# Recognition of an AMP-binding enzyme domain by a minibinder

A glutamate projects from the end of a helix in the target, placing a negative charge beside a run of nonpolar side chains. Nearby lie the edge of a β-strand, a loop and another helix. This site belongs to an AMP-binding enzyme C-terminal domain-containing protein from Pseudomonadota, and its designed partner is a 64-residue minibinder.

Target sequence: MSLFEEGGYINRLPARRSLAVLIEHNAIAQCAVIGVNDERMGEVGCAYIVRIPDQTIDDAELISWCRTRMANYKVPRYVRFIDQMPVNASNKIIKAQLSDHFSAQMDVV

Starting binder: PSYEEQAREVYRRLARENPALFASFPGARLRIIEDENGRRHVIVELIDADGDPPVGFKVPLKPQ

Co-folded model of the target and the binder:
């Protein structure tokens, strides 16, 4: 059964709904999706990806792959590759840490 | 061990390795998929109170 939610905890962007599709990609071992602010589009999705060892895929490839498998508004606008998810942390703490990581990588917000 | 038994062991191992994370979710969905090469994997989706899976893991299973 696929999960589909409107409103509720997600607020404005269905960023979390893209995870069920993303995790199926052959190169992905772990995935988390957060909402982030974008200058032009408002709140968009950022997918944080831990790759399976020996797999190579870049953000443009993953985004292009997503476009063939989900509605455009669900496609993450940003993709970031990390070596490991923050361990020993609750869901809210992990989301905060990834949001801080995203802001630091953008230099200026 | 069956694929289902392997999937449950994967869940237990992930929970052991990530205790704070797994404690913050009321439950998880386990689903077994087969990739294009016929290799089976378990997807473990941590499901929040609203039924969304904001965090997911995919782990290969050993052939039967």
């Amino acid at each position: 059964m696929s999960l589909f939610e409107e409103g509720g905890y997600i607020n404005r962007l269905p960023a979390r709904r893209s995870l069920a599709v993303l995790i199926e990609h052959n190169a992905i071992a772990q995935c988390a999706v957060i909402g982030v602010n974008d200058e032009r589009m408002g709140e968009v999705g950022c997918a944080y990806i831990v790759r399976i060892p020996d797999q190579t895929i870049d953000d443009a490839e993953l985004i292009s792959w997503c476009r063939t498998r989900m509605a455009n508004y669900k496609v993450p606008r940003y993709v970031r590759f990390i070596d490991q998810m923050p361990v020993n942390a609750s869901n809210k703490i992990i989301k905060a840490q990834l949001s801080d990581h995203f802001s630091a990588q953008m230099d200026v917000v | 061990p069956s694929y289902e038994e392997q999937a449950r062991e994967v869940y237990r191992r992930l929970a052991r390795e990530n205790p704070a994370l797994f404690a913050s979710f009321p439950g998880a969905r386990l689903r077994i998929i087969e990739d294009e090469n016929g290799r089976r994997h378990v997807i473990v989706e941590l499901i929040d109170a609203d039924g969304d899976p904001p965090v997911g893991f995919k782990v290969p299973l050993k052939p039967q």

Nothing here is measured in a laboratory: the structures are predicted, and every effect is judged by computation. Each variant is built from, and compared with, the best design so far, called the parent.

## The binder's second strand and adjoining loop

If the binder mutation Ala49→Glu is made, binding to the target is predicted to be comparable to the parent's. The alanine, in a loop, has no lasting contact with the target, and the glutamate only grazes target Arg12 and Arg16. The charges are complementary, but no salt bridge forms. The starting design remains the parent.

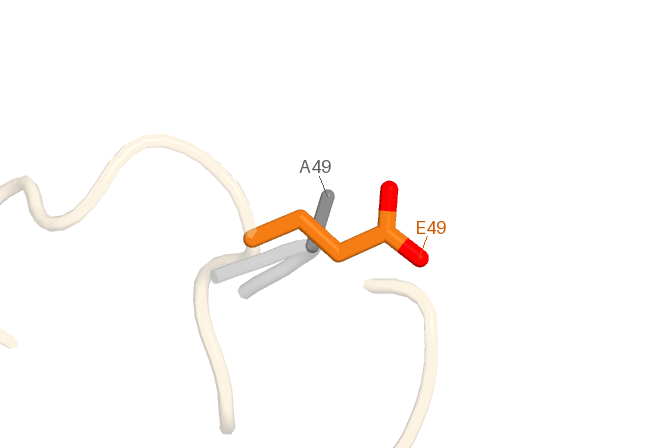
The Ala49→Glu site has no target residue near enough to draw; close-ups show the old side chain in gray, the new one in orange and target residues in blue. Dashes in these pictures mark polar contacts in a single prediction; the text follows the consensus of the predictions, so the two can differ.

Relative to the parent, His41→Asn makes the modelled interaction neither stronger nor weaker. The binder shifts its position, but neither side chain engages the target steadily from this point on the second strand, so there is apparently little to lose or gain. The mutation is not kept.

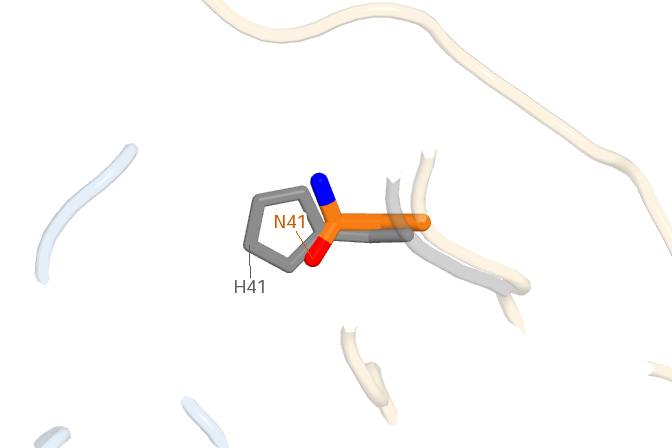
His41→Asn is shown with no target residue close enough to include.

The modelled complex suggests that Ile47→Val, further along that strand, leaves binding essentially unchanged. Neither residue holds a consistent contact. The binder settles differently, bringing its Leu21 against target Asn91 and its Glu45 against target Ala20, yet these additions bring no clear benefit. Ile47 stays.

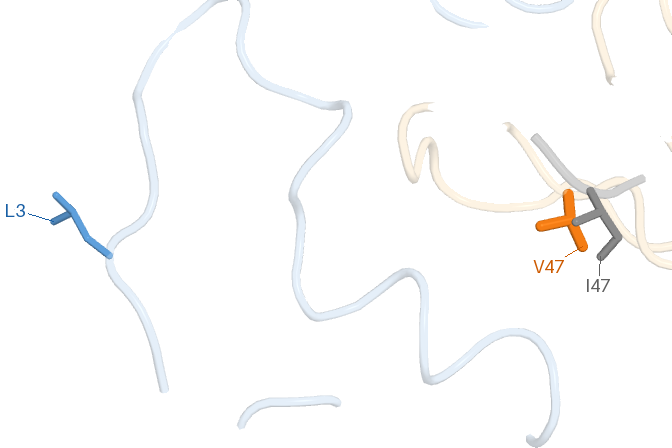
Ile47→Val is shown with target Leu3.

## Basic side chains near the target's Glu24 helix

The Arg31→Leu mutant is expected to bind far less avidly than the parent. From the binder's first strand, Arg31 forms a salt bridge with Glu24, the target's projecting glutamate, and a hydrogen bond to the backbone of target Ala20. Leucine can supply neither, which plausibly explains why the variant cannot be placed on the target with confidence. It is discarded.

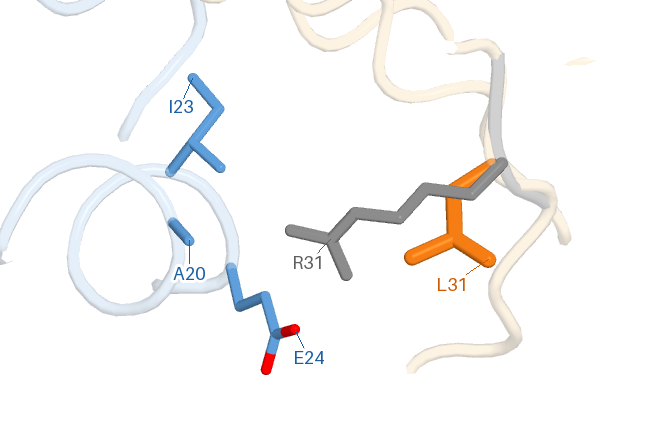
Arg31→Leu is overlaid on the parent's pose beside target Ala20, Ile23 and Glu24.

Arg29→Tyr and Arg31→Trp, placed together in the parent, shift predicted binding very unfavorably. Arg29, also on the first strand, has no regular partner on the target, whereas replacing Arg31 again removes the charge that pairs with target Glu24. No reliable binding arrangement emerges. The lost salt bridge is a likely cause, although this variant cannot separate the two mutations. Neither is kept.

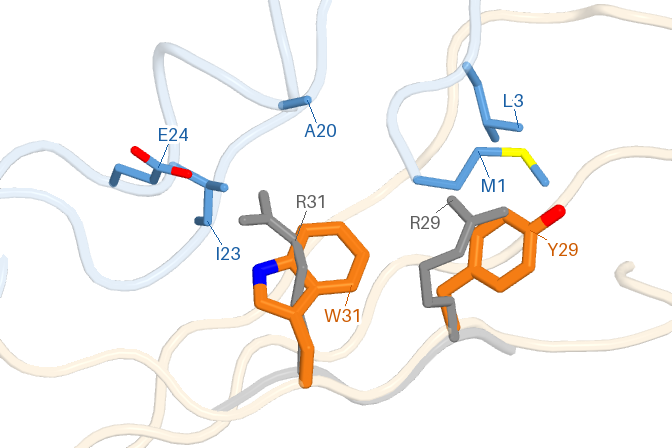
Arg29→Tyr and Arg31→Trp are overlaid on the parent's pose with target Met1, Leu3, Ala20, Ile23 and Glu24.

Once Lys58→Ser is made, the computed interaction is severely undermined. Lys58, on the binder's third strand, rests against target Ile23 and hydrogen-bonds to the backbone of target Ile23, His25 and Ile28, while its own backbone pairs with target Ala29. Carbonyl oxygens exposed at the end of a helix suit a lysine's ammonium group. Serine is uncharged and probably too short to reach them, and the variant finds no well-defined placement. The parent keeps its lysine.

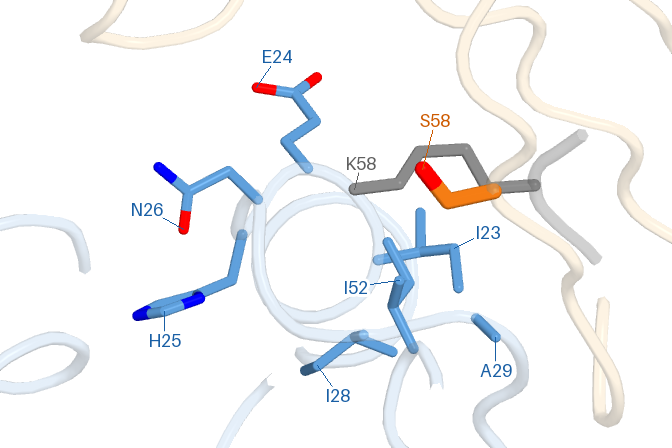
Lys58→Ser is shown among target Ile23, Glu24, His25, Asn26, Ile28 and Ala29.

## The third strand and its surroundings

If Ala20→Glu and Pro54→Gly are both made in the binder, binding is predicted to be much better. In the binder's second helix, Ala20 lies against target Asn88 and Ala89, and Glu20 retains only the Asn88 contact. On the third strand, Gly54 brushes target Arg16, Leu19 and Cys31 through Val33 as the proline does, but no longer reaches Asn91 or Lys95. Binder Asp52 gains a contact with target Arg12.

These small changes do not account for so large a gain. Glycine has a backbone NH that proline lacks and may ease pairing with the target's strand, but neither mutation can be credited alone. The double mutant becomes the parent.

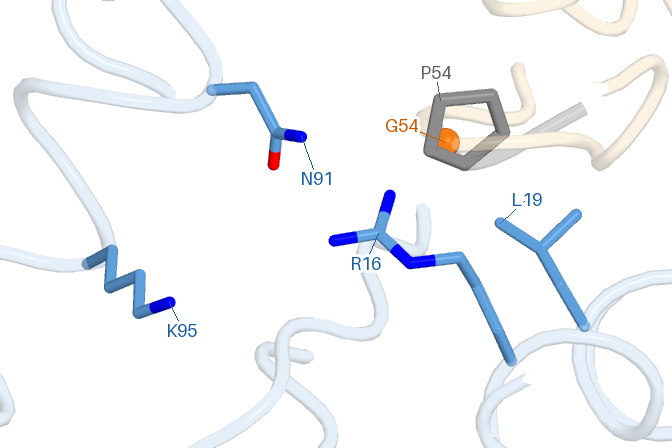
Pro54→Gly is shown with target Arg16, Leu19, Asn91 and Lys95.

Relative to this parent, Pro53→Phe makes the predicted interaction stronger. The proline, on the third strand, leans on target Leu19. The phenylalanine instead lodges among target Ile34, Asn91, Ile94, Lys95 and Leu98, a largely nonpolar pocket between strand and helix, and burial of the ring probably drives the gain.

The binder also repositions. Its Leu21 and Ser24 gain backbone hydrogen bonds to target Ala89 and Asn91, respectively, and its Arg31 presses against target Glu24. Binder Glu20 leaves target Asn88, and binder Asp52 loses its packing against target Arg12. Phe53 is carried forward.

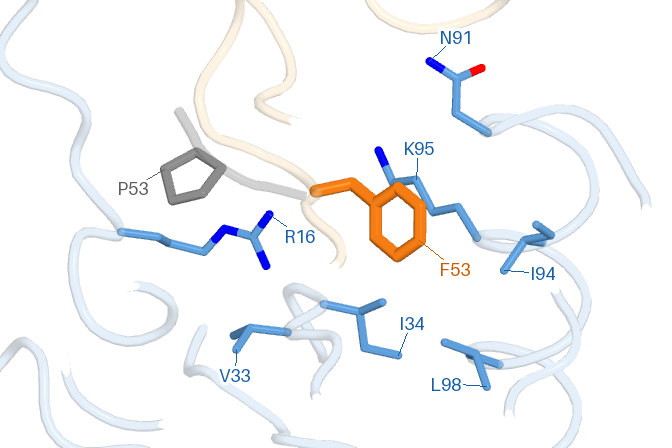
Pro53→Phe is shown with the old binder overlaid on the new pose, among target Ile34, Asn91, Ile94, Lys95 and Leu98.

The modelled complex suggests that Gly54→Ser together with Gly56→Ala loosens binding. In the parent, these glycines form backbone hydrogen bonds with target Val33 and Cys31, joining the two proteins strand to strand. Both bonds survive. The new side chains both meet target Leu19, and Ala56 also meets target Ile23, while binder Ile43 loses contact with target Glu24. The added atoms may crowd the space between strand and helix, though their separate effects are unknown. Both glycines are retained.

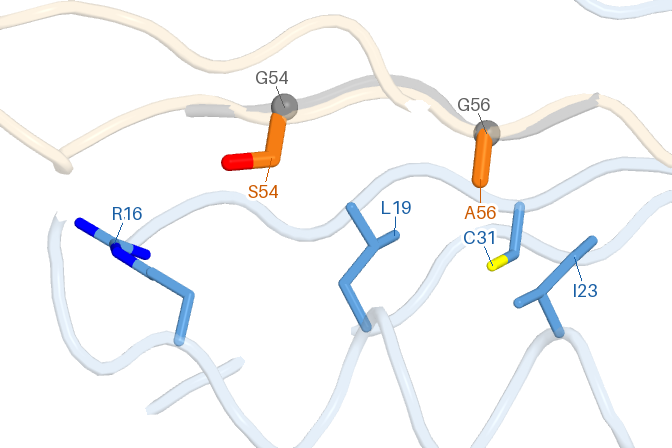
Gly54→Ser and Gly56→Ala are shown with target Arg16, Leu19, Ile23 and Cys31.

## The first strand and the Ile34 pocket

The Arg31→Tyr mutant is expected to bind less avidly than the parent. Tyrosine only skims target Ala20 and Ile23, giving up the arginine's hydrogen bond to Ala20 and its packing and salt bridge with Glu24. Binder Ile43 also parts from that glutamate. Like leucine and tryptophan, tyrosine lacks a positive charge, which suggests that bulk is no substitute for the ion pair. Arg31 stays.

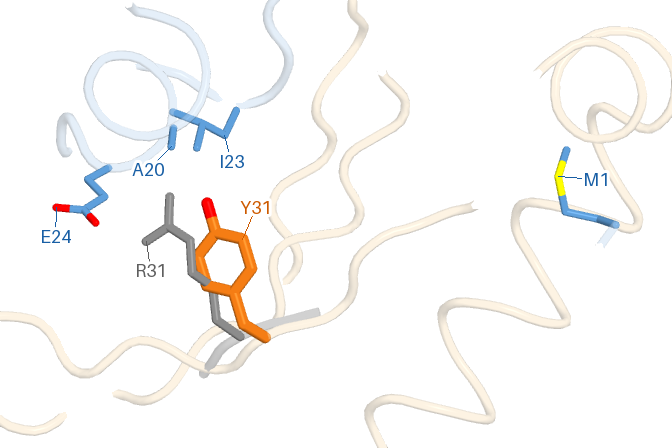
Arg31→Tyr is shown with target Met1, Ala20, Ile23 and Glu24.

Glu4→Asp and Arg29→Leu, when placed in the parent, leave predicted binding about where it was. These positions, in the binder's first helix and first strand, make no persistent target contact before or after. The tolerance at position 29 supports the inference that position 31 caused the trouble in the tyrosine and tryptophan variant. Neither mutation is adopted.

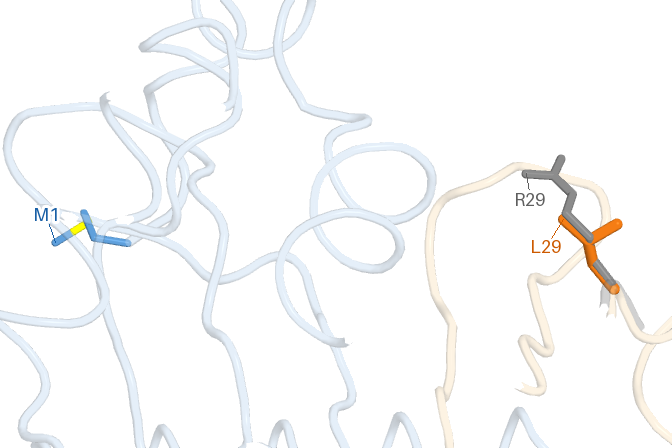
Arg29→Leu is shown with target Met1.

Once Leu30→Ile and Phe53→Ala are made, the modelled interaction is greatly weakened. On the first strand, Leu30 touches target Phe4, a contact that isoleucine does not maintain. Ala53 lies outside the pocket, against target Leu19. As the binder moves, its Leu21 loses target Val87 and Ala89, and its Ser24 loses a backbone hydrogen bond to target Asn91. New contacts from binder Glu45 to target Leu19 and from binder Asp52 to target Arg17 do not compensate. The emptied pocket is a likely cause, but Ile30 may contribute. The parent is unchanged.

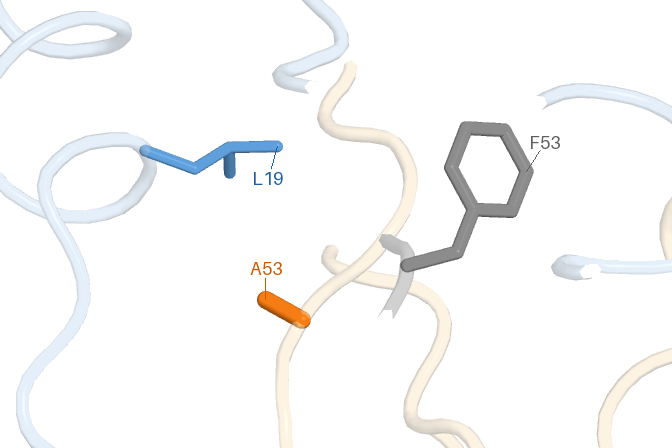
Phe53→Ala is shown beside target Leu19, with the old binder overlaid on the new pose.

If Phe53→Tyr is made, binding is predicted to be far poorer. The ring still meets target Ile34, Asn91 and Lys95, but no longer Ile94 or Leu98. Tyrosine differs only by a hydroxyl, a group that is costly to bury without a hydrogen-bonding partner and may keep the ring from seating against those aliphatic side chains. The variant is set aside.

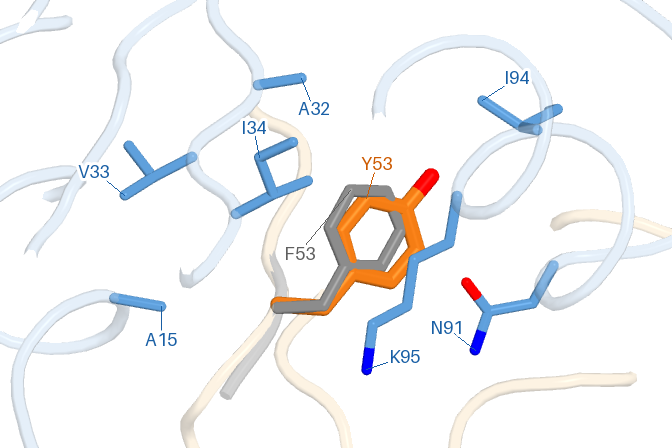
Phe53→Tyr is shown with target Ala15, Ala32, Val33, Ile34, Asn91, Ile94 and Lys95.

Relative to the parent, Ile32→Trp makes the computed interaction neither stronger nor weaker. This first-strand isoleucine has only a glancing contact with target Met1, and tryptophan finds no stable partner. Elsewhere, backbone hydrogen bonds appear from binder Gly51 to target Ala15 and Arg16 and from binder Asp52 to target Gly35, while binder Ile43 leaves target Glu24. The exchange yields no evident advantage, and Ile32 remains.

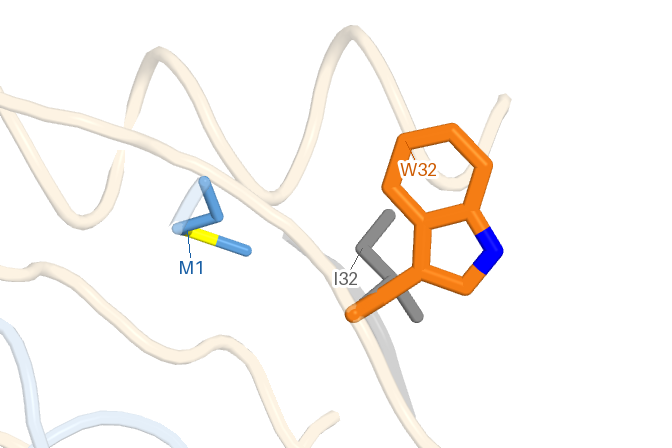
Ile32→Trp is shown with target Met1.

## Side chains along the paired strands

The modelled complex suggests that Phe53→Ser loosens binding markedly. Like alanine, serine sits by target Leu19 and leaves the pocket vacant. The binder shifts, and its second helix loses contacts with target Ala89 and a backbone hydrogen bond to target Asn91. A new salt bridge from binder Asp52 to target Arg12 and a hydrogen bond from binder Lys58 to the backbone of target Glu24 do not offset this. As a single mutation, it ties the loss to position 53 and suggests that the buried ring also helps position that helix. Phe53 is retained.

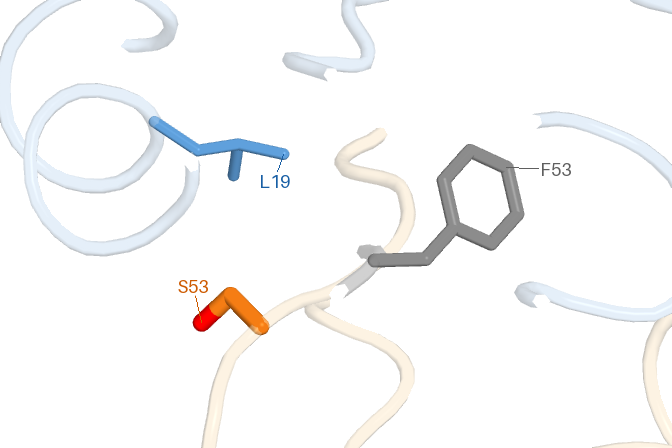
Phe53→Ser is shown near target Leu19, with the old binder overlaid on the new pose.

The Val55→Leu mutant is expected to bind more avidly than the parent. Lying between the third strand's two glycines, valine scarcely reaches target Leu19, Cys31 and Ala32. Leucine, one carbon longer, settles against target Ala32 and Met85, probably burying more nonpolar surface. Binder Glu20 also meets target Ser90, and binder Asp52 forms a backbone hydrogen bond with target Gly35, although binder Ile43 loses target Glu24. Leu55 is kept.

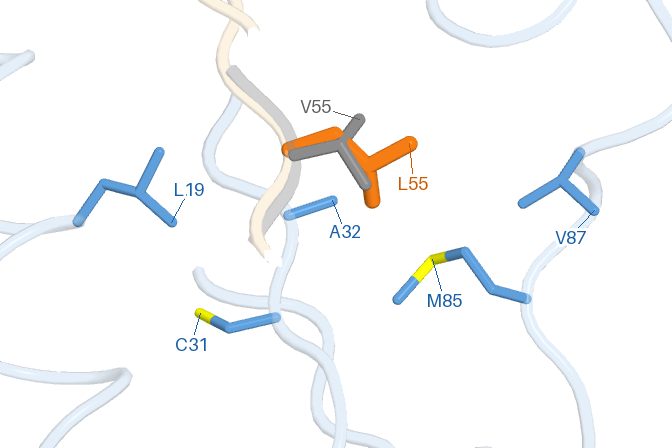
Val55→Leu is shown with target Leu19, Cys31, Ala32, Met85 and Val87.

## The assembled interface

The best design overall carries Ala20→Glu, Pro53→Phe, Pro54→Gly and Val55→Leu. Its interface is modelled with confidence, and its predicted binding is far better than the starting design's.

Final binder: PSYEEQAREVYRRLARENPELFASFPGARLRIIEDENGRRHVIVELIDADGDFGLGFKVPLKPQ

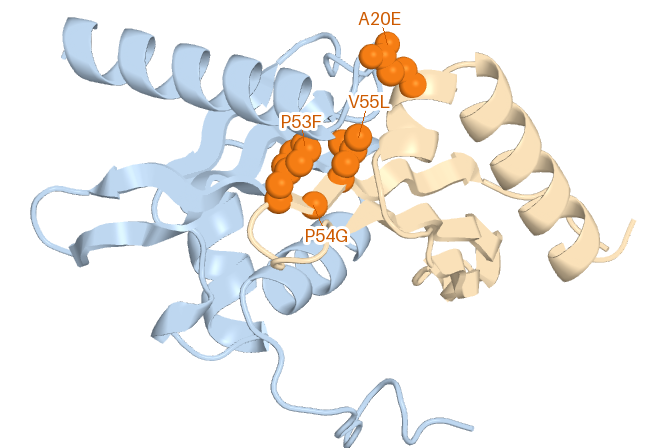
The whole final complex is shown with the target in pale blue, the binder in pale orange and the side chains that differ from the start as orange spheres.

The predictions favor a binder whose backbone pairs with target Ala29, Cys31, Val33 and Gly35 through binder positions 58, 56, 54 and 52. Along this stretch, they favor phenylalanine at 53 for the pocket by target Ile34 and Ile94, leucine at 55 to reach target Met85, and glycines at 54 and 56, whose individual contributions remain unresolved. Two long, positively charged binder side chains appear to secure the target helix: Arg31 pairs with its Glu24, and Lys58 caps its end. The binder's second helix adds contacts from target Val87 to Asn91, though a benefit from binder Glu20 itself is unproven.

The same predictions disfavor uncharged replacements at binder positions 31 and 58, a small or hydroxyl-bearing side chain at 53, and enlarging both glycines together. The substitutions tried at binder positions 32, 41, 47 and 49, and at 4 and 29 as a pair, create no firm contact of their own and make little predicted difference.